Side-chain edits in a minibinder against a VapC family toxin

The target is a VapC family toxin from a type II toxin-antitoxin system of the Bacteroidota/Chlorobiota group. The site is a largely helical surface with adjoining loops. All structures are computed models of target and binder together, and all binding outcomes are predictions drawn from them, not measurements.

Target sequence: MSGKRYLLDTNAIILLLRGSKELSKLLTSAEWVGISVVSKLEFLSFRDISQSDKNLFSNFLEKINVLGLHSHDQLLLDLIVRIRTEKSLKLPDAIIAATAINNQATLVSNDKSFSGVTSLNIISNSDDLIVN

Starting binder, 78 residues: MPRRSRPELLAELFRKIGEYHRAVARGASERRLRRILREIKALLREAERAGMPEILIVAFTFFVRTAERALEEARRRQ

Here is the predicted structure of the unmutated complex.
């Protein structure tokens, strides 16, 4: 059986790195895992992030697909604009949603602002962390 | 030729991480906490050989390194 394709938002990345049981089970059989470059930037922009954390995050990034924006990718750019105007999403969220759609991936996010975005498949992650 | 399947290894990793957190909450010694972290690292090596997705290997490694850093910082304050 082929695995599924998932795009993680910034909060999902944090939960995974903190040992989310549900997210870890979900990704065990994933065929493809990615993030938007927006999520990479948001993670690296957290105040008080240590150099050790940055190094570990860099190793994480080497094992997944990091999807950027290119001025020549007119289909992706048009999709971002459409989503932003239809749902009034903030630009970072519109980029994340469009990236998921463009890569035929399910977005993993607890952010309800993504609700109802046309053509977006989304899975909410529960807060069942391993730490309990 | 791993002894355990990927789901079994994942379950064991969850169990050991839970054990670590309970030990922290009960004030276990640094020696006991480091023993549990060594067991988690051994499970991670087995999980890697079993073909567990790299994203999970890196995520659990992140957990271990963060825990080790907290133990080192706690020792320096004493």
């Amino acid at each position: 059986m082929s695995g599924k394709r998932y795009l993680l938002d910034t909060n999902a990345i944090i939960l995974l790195l903190r040992g989310s049981k549900e997210l870890s089970k979900l990704l065990t059989s994933a065929e493809w895992v990615g993030i938007s470059v927006v999520s990479k930037l948001e993670f690296l922009s957290f105040r008080d992030i240590s150099q050790s954390d940055k190094n570990l995050f860099s190793n994480f990034l080497e094992k997944i697909n990091v999807l950027g924006l290119h001025s020549h990718d007119q289909l992706l750019l048009d999709l971002i604009v459409r989503i932003r105007t239809e749902k009034s999403l903030k630009l970072p969220d519109a980029i994340i949603a469009a990236t998921a759609i463009n890569n035929q991936a399910t977005l993993v996010s607890n952010d309800k602002s993504f609700s109802g975005v046309t053509s977006l498949n989304i899975i909410s992650n529960s807060d069942d962390l391993i730490v309990n | 030729m791993p002894r355990r399947s990927r789901p079994e290894l994942l379950a064991e990793l969850f169990r050991k991480i839970g054990e670590y957190h309970r030990a922290v909450a009960r004030g276990a010694s640094e020696r006991r906490l480091r023993r549990i972290l060594r067991e988690i690292k051994a499970l991670l090596r087995e999980a890697e050989r079993a073909g567990m997705p790299e994203i999970l290997i890196v995520a659990f490694t992140f957990f271990v390194r963060t825990a080790e850093r907290a133990l080192e910082e706690a020792r320096r304050r004493q």

The starting binder has no reliably modeled position on the target. Each round edits the baseline, the best design so far, and is compared with it.

Round 1 changes binder Phe14 to His in helix 1, and Leu56 to Lys, Val58 to Ile and Arg69 to Tyr in helix 3. The variant is expected to be a weaker binder. Neither design docks convincingly, so contacts cannot explain the difference.

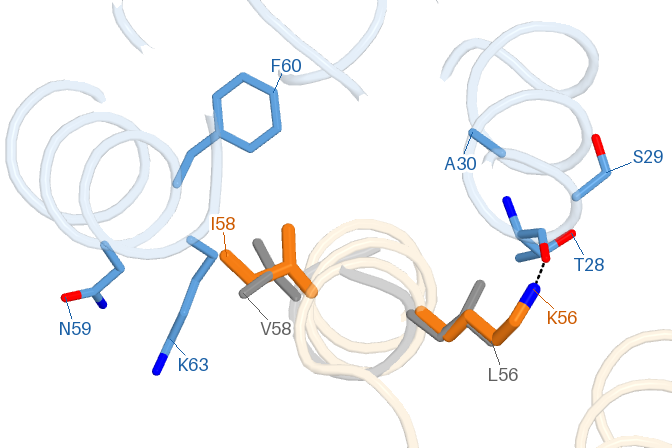
Leu56 to Lys and Val58 to Ile near target Thr28, Phe60 and Lys63, with the old binder laid onto the new pose, old side chains gray, new ones orange and target residues blue. The close-ups each come from a single predicted structure, whose polar contacts are dashed; the text goes by what most predictions agree on, which may be fewer bonds.

Round 2 changes Glu54 to Pro, at the start of helix 3, for a large predicted gain. The binder now takes a defined position, with Pro54 against target Lys63. Proline suits a helix's first turn, and removing the negative charge may also help. This becomes the baseline.

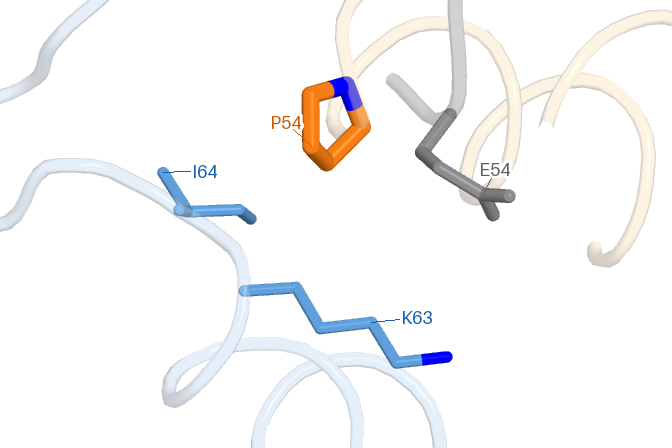
Glu54 to Pro, with target Lys63 and Ile64.

Round 3 combines Leu10 to Thr and Phe14 to Asp in helix 1 with Leu56 to Tyr and Arg69 to His. The set is predicted to impair binding severely. The binder docks differently: position 10 leaves target Ser24, Lys25 and Thr28, and position 14 trades target Lys21 and Ser24 for a salt bridge with Lys63. Tyr56 moves from the target patch around Leu27 to Leu56 and Asn59, and His69 loses arginine's salt bridge with target Asp53.

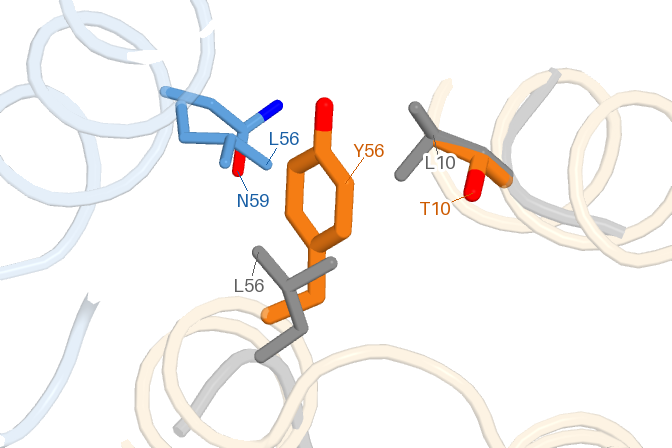
Leu56 to Tyr and Leu10 to Thr, with target Leu56 and Asn59 and the old binder laid onto the new pose.

Round 4 makes the edits Leu10 to His, Pro54 to Asp, Leu56 to Ile and Arg65 to Ser, and the predicted loss is large. The binder shifts. His10 hydrogen-bonds to target Ser24 and Asp54 pairs with target Lys63, but Ile56 no longer reaches target Leu16 or Thr28, and Ser65, in helix 3, loses the hydrogen bond to target Ser52. The new polar contacts apparently do not compensate.

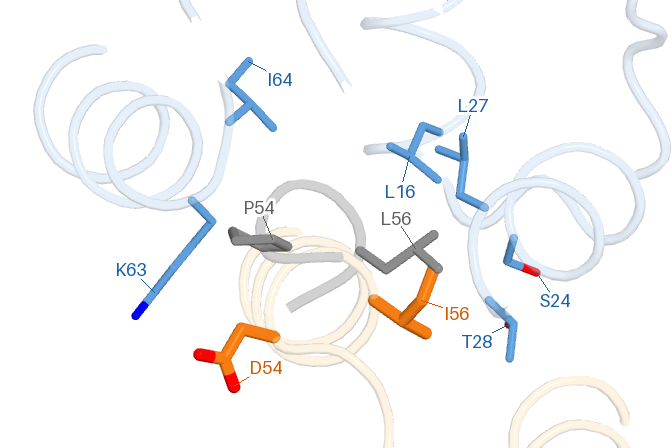
Leu56 to Ile and Pro54 to Asp, with target Leu16, Leu27, Thr28 and Lys63.

Round 5 tests Leu10 to Phe alone, which is predicted to diminish binding. The ring meets the same target residues as leucine, but the binder shifts, losing contacts that include its Glu48 salt bridge with target Lys63. That shift may be the cost of the extra bulk in this background.

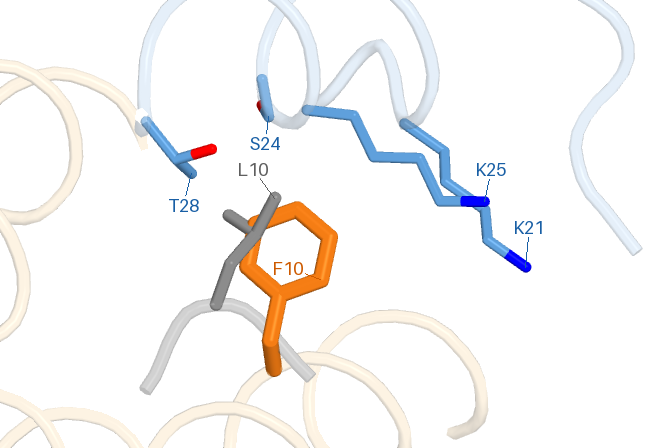
Leu10 to Phe, with target Lys21, Ser24, Lys25 and Thr28.

Round 6 joins Leu10 to Phe with His21 to Arg in helix 1, and Ile55 to Val and Phe62 to Tyr in helix 3. Together they are predicted to boost binding. Arg21 hydrogen-bonds to the backbone of target Arg18, where histidine had no lasting contact. As the binder shifts, Phe10 adds target Lys21, and position 55 moves from target Leu16 to Phe60 and Ile64. Tyr62 stays against target Leu17 and Leu56 while gaining a hydrogen bond to Asp53. The credit cannot be divided, and all four edits enter the baseline.

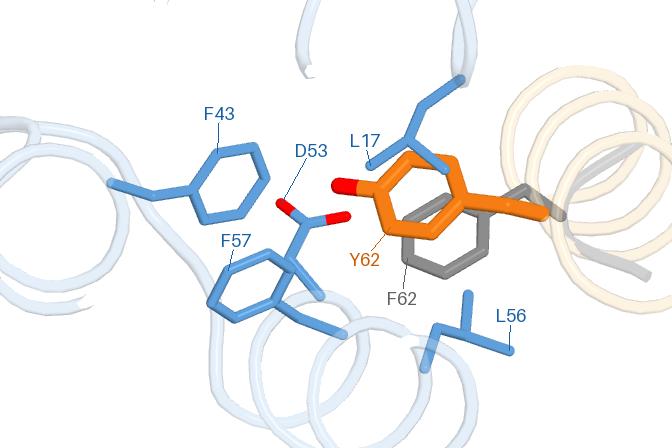
Phe62 to Tyr, with target Leu17, Phe43, Asp53, Leu56 and Phe57.

In round 7, Val55 to Met is predicted to be harmless, with no clear benefit. Methionine keeps target Phe60 and Ile64 and also reaches Leu27, Val33 and Lys63. This greasy patch seems to accept either size, and the baseline keeps valine.

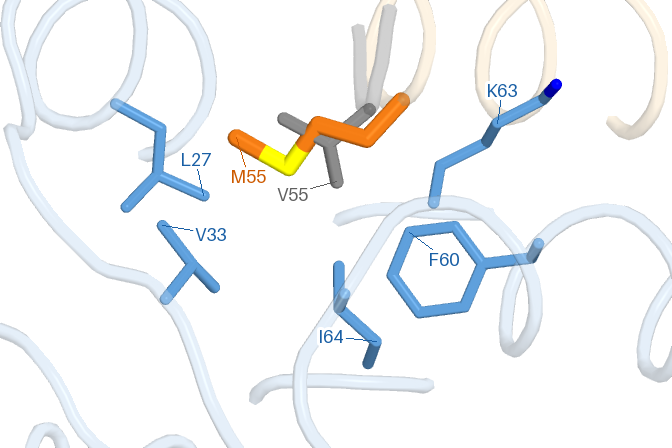
Val55 to Met, with target Leu27, Val33, Phe60, Lys63 and Ile64.

In round 8, Ala11 to Asp, in helix 1, is predicted to improve binding. Neither residue holds a contact with the target, so contacts do not explain the gain, though long-range attraction to the target's lysines is possible. Asp11 is carried forward.

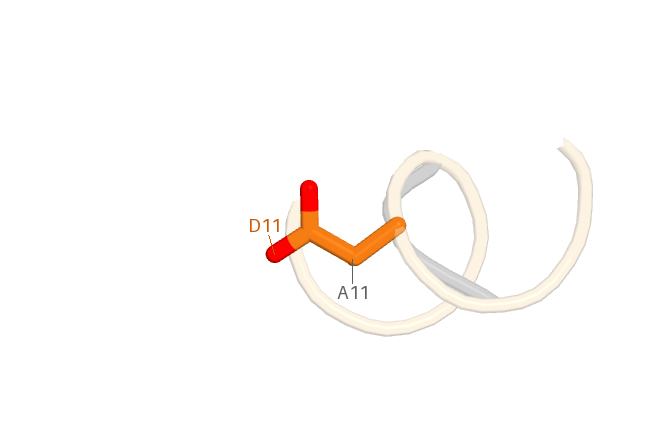
Ala11 to Asp, with no target residue close enough to draw.

Round 9 changes Arg21 to Gln, Pro53 to His in the loop before helix 3, Leu56 to Asp and Val58 to Tyr. The result is expected to be a much weaker binder. It has no dependable placement. In the baseline, Arg21 bonds to the backbone of target Arg18 and Gly19, Pro53 rests on target Thr28, Leu56 on target Ser24, Leu27 and Thr28, and Val58 on target Asn59, Phe60 and Lys63. Any of these edits could be responsible.

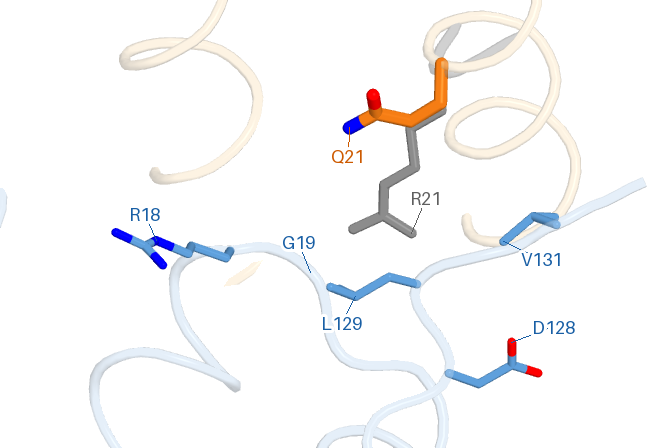
Arg21 to Gln near target Arg18, Gly19 and Leu129, with the variant laid onto the earlier design's pose.

Round 10 combines Phe14 to Leu, Glu19 to Ser, Leu56 to Met and Phe63 to Val, for a large predicted loss. Docking again becomes uncertain. Binder Glu19, in helix 1, had no lasting contact, but Phe14 covered target Gly19 through Lys21 and Ser24, and Phe63, in helix 3, lay against target Arg18. Shrinking both rings while altering binder Leu56 may remove too much packing.

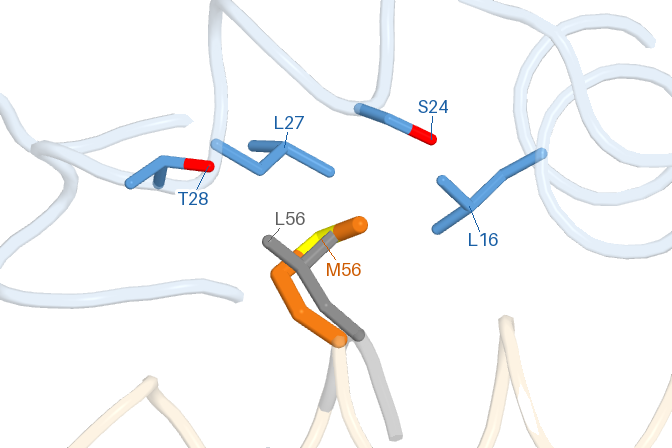
Leu56 to Met, with target Leu16, Ser24, Leu27 and Thr28.

Round 11 returns Arg21 to His, which is predicted to be very harmful. Histidine touches target Leu129 but loses the backbone hydrogen bonds to Arg18 and Gly19. Arginine's reach and hydrogen-bond donors probably matter here, which suggests it contributed in round 6.

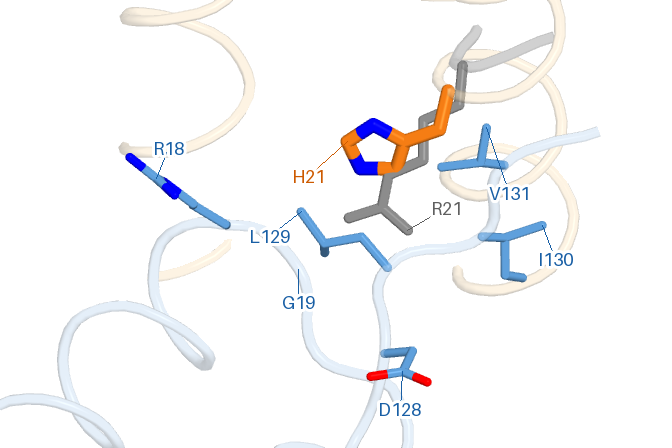
Arg21 to His, with target Arg18, Gly19 and Leu129.

In round 12, Arg65 to Ala leaves predicted binding essentially unchanged. Both residues touch target Leu56, so the long, charged chain appears dispensable. The baseline retains arginine.

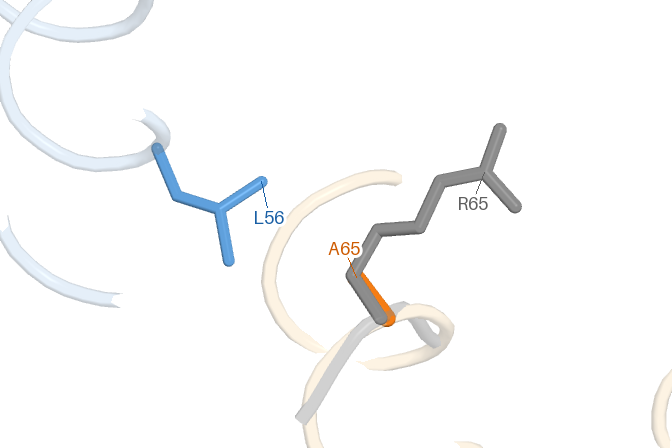
Arg65 to Ala, with target Leu56.

Round 13 changes binder Leu56 to Glu and is predicted to impair binding sharply. The model no longer settles on a placement. Leucine sat against target Ser24, Leu27 and Thr28, where burying a carboxylate is probably costly.

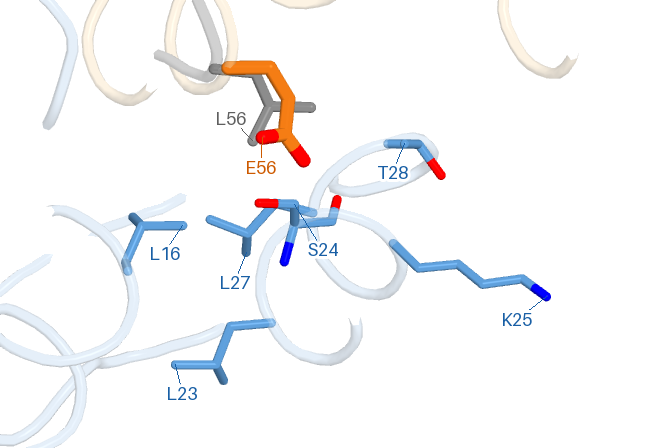
Leu56 to Glu near target Ser24, Leu27 and Thr28, with the variant laid onto the earlier design's pose.

Round 14, Arg21 to Phe, gives a large predicted loss. No reliable complex emerges. A phenyl ring cannot donate hydrogen bonds to the backbone of target Arg18 and Gly19, consistent with the histidine result.

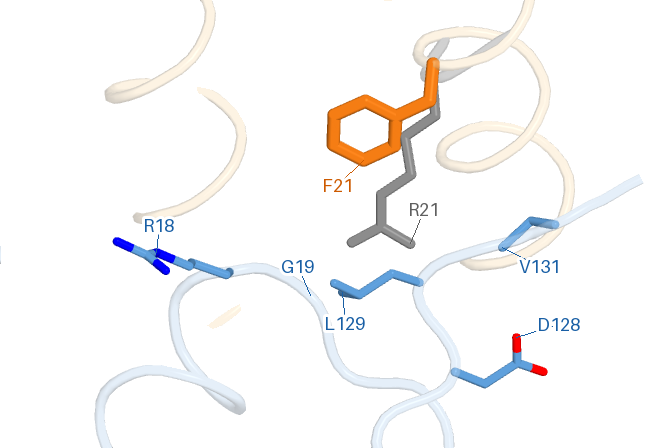
Arg21 to Phe near target Arg18, Gly19 and Leu129, with the variant laid onto the earlier design's pose.

With Tyr62 to Trp in round 15, the design is expected to be a weaker binder. Tryptophan keeps target Leu17, Leu56 and Phe57 and adds Phe43, but only touches Asp53 where tyrosine hydrogen-bonded to it. Binder Phe63 also leaves target Arg18, so the larger ring may disturb its neighbor.

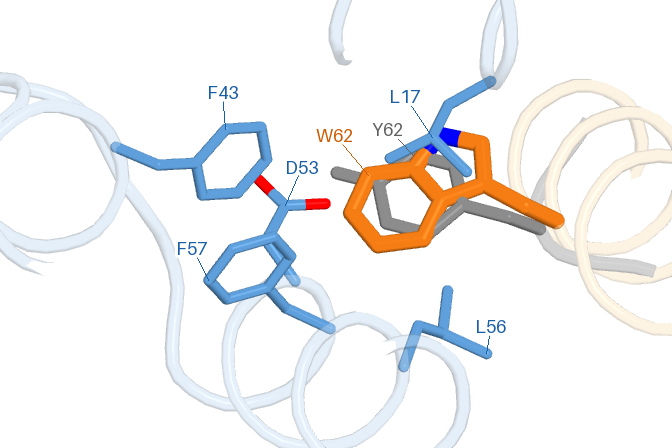
Tyr62 to Trp, with target Leu17, Phe43, Asp53, Leu56 and Phe57.

Round 16 changes Phe14 to Trp, which is predicted to diminish binding greatly. The binder loses its defined position. Phenylalanine lay against target Gly19, Ser20, Lys21 and Ser24, a surface that may lack room for a fused ring.

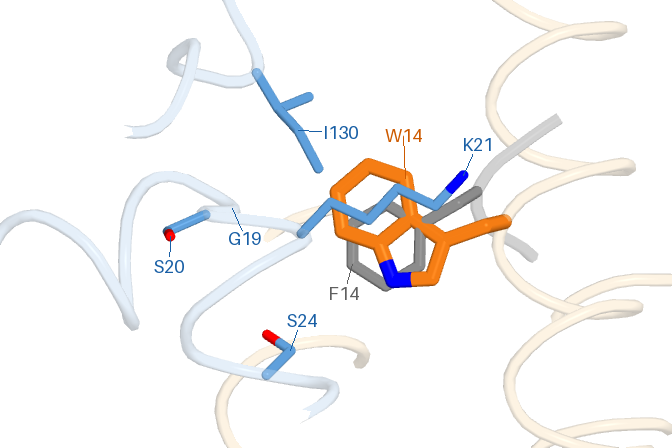
Phe14 to Trp, with target Gly19, Ser20, Lys21 and Ser24.

Round 17 combines Glu12 to Ala, Phe14 to His and Tyr20 to Phe in helix 1 with Pro54 to Gln. The set is predicted to be neutral and is not kept. Positions 12 and 20 hold no target contact before or after. His14 covers less of the target but keeps Lys21 and hydrogen-bonds to Ser24, while Gln54 still meets target Lys63. Proline thus seems replaceable in this context, as does the Tyr62 hydrogen bond to target Asp53, which disappears.

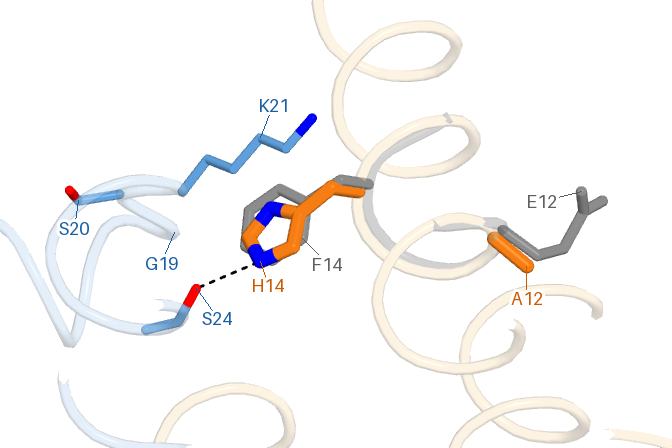
Phe14 to His and Glu12 to Ala, with target Gly19, Ser20, Lys21 and Ser24.

In round 18, Phe63 to Val alone is predicted to be harmful. Valine still touches target Arg18, but binder Arg21 loses its hydrogen bond to target Gly19. The larger ring may help hold the binder against this stretch.

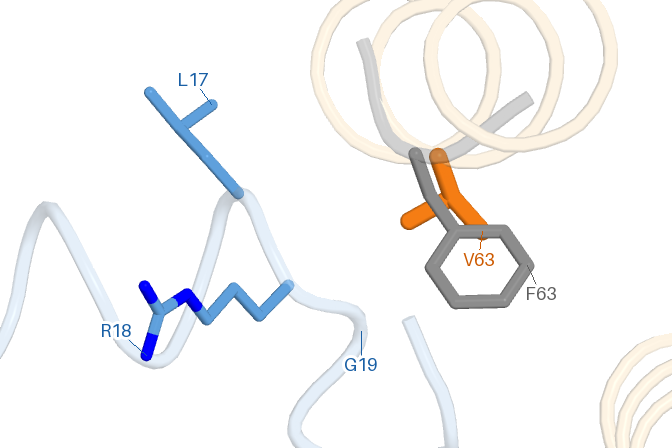
Phe63 to Val, with target Leu17, Arg18 and Gly19.

Round 19 changes Phe10 to Asp, a predicted loss. The ring spanned target Lys21, Ser24, Lys25 and Thr28, whereas aspartate only grazes Thr28. Binder Phe14 and Arg21 also lose target Gly19. Despite the nearby lysines, nonpolar coverage seems more useful here than negative charge.

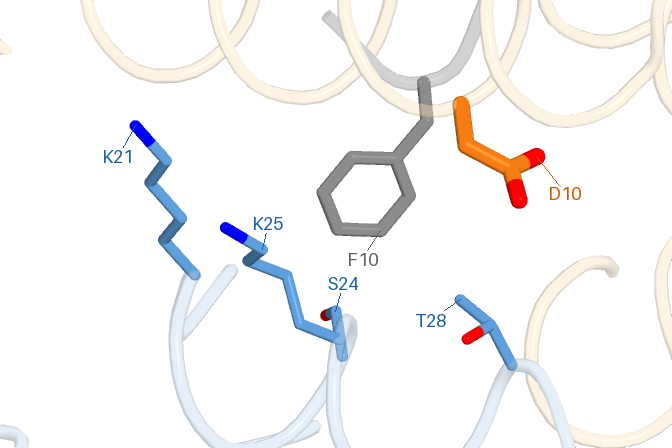
Phe10 to Asp, with target Lys21, Ser24, Lys25 and Thr28.

The best design is the round 8 baseline, carrying Phe10, Asp11, Arg21, Pro54, Val55 and Tyr62. It is expected to be a much stronger binder than the start, and its interface is modeled with confidence.

Final binder: MPRRSRPELFDELFRKIGEYRRAVARGASERRLRRILREIKALLREAERAGMPPVLIVAFTYFVRTAERALEEARRRQ

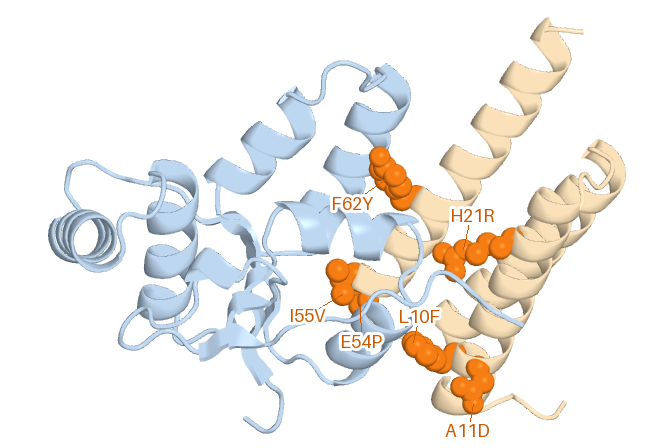
The final complex, with the target pale blue, the binder pale orange and side chains that differ from the start as orange spheres.

The predictions favor a binder that lays helices 1 and 3 on this target with close nonpolar packing and a few polar anchors. Helix 1 does best with a hydrophobic residue at 10 over target Lys25 and Thr28, a single ring at 14 beside target Lys21 and Ser24, and arginine at 21 reaching the backbone of target Arg18 and Gly19. Asp11 is favored without direct contact.

In helix 3, the predictions favor proline, or possibly glutamine, at 54, valine or methionine at 55 against target Phe60 and Ile64, and leucine at 56 against target Leu27. They also favor tyrosine at 62 among target Leu17, Leu56 and Phe57, and phenylalanine at 63 on target Arg18. Val58 on target Phe60 and the Arg69 salt bridge with target Asp53 also support the interface, though neither is tested alone, while position 65 tolerates alanine. The choices to avoid are acidic residues at 10, 54 and 56, tryptophan at 14 and 62, histidine or phenylalanine at 21, and valine at 63.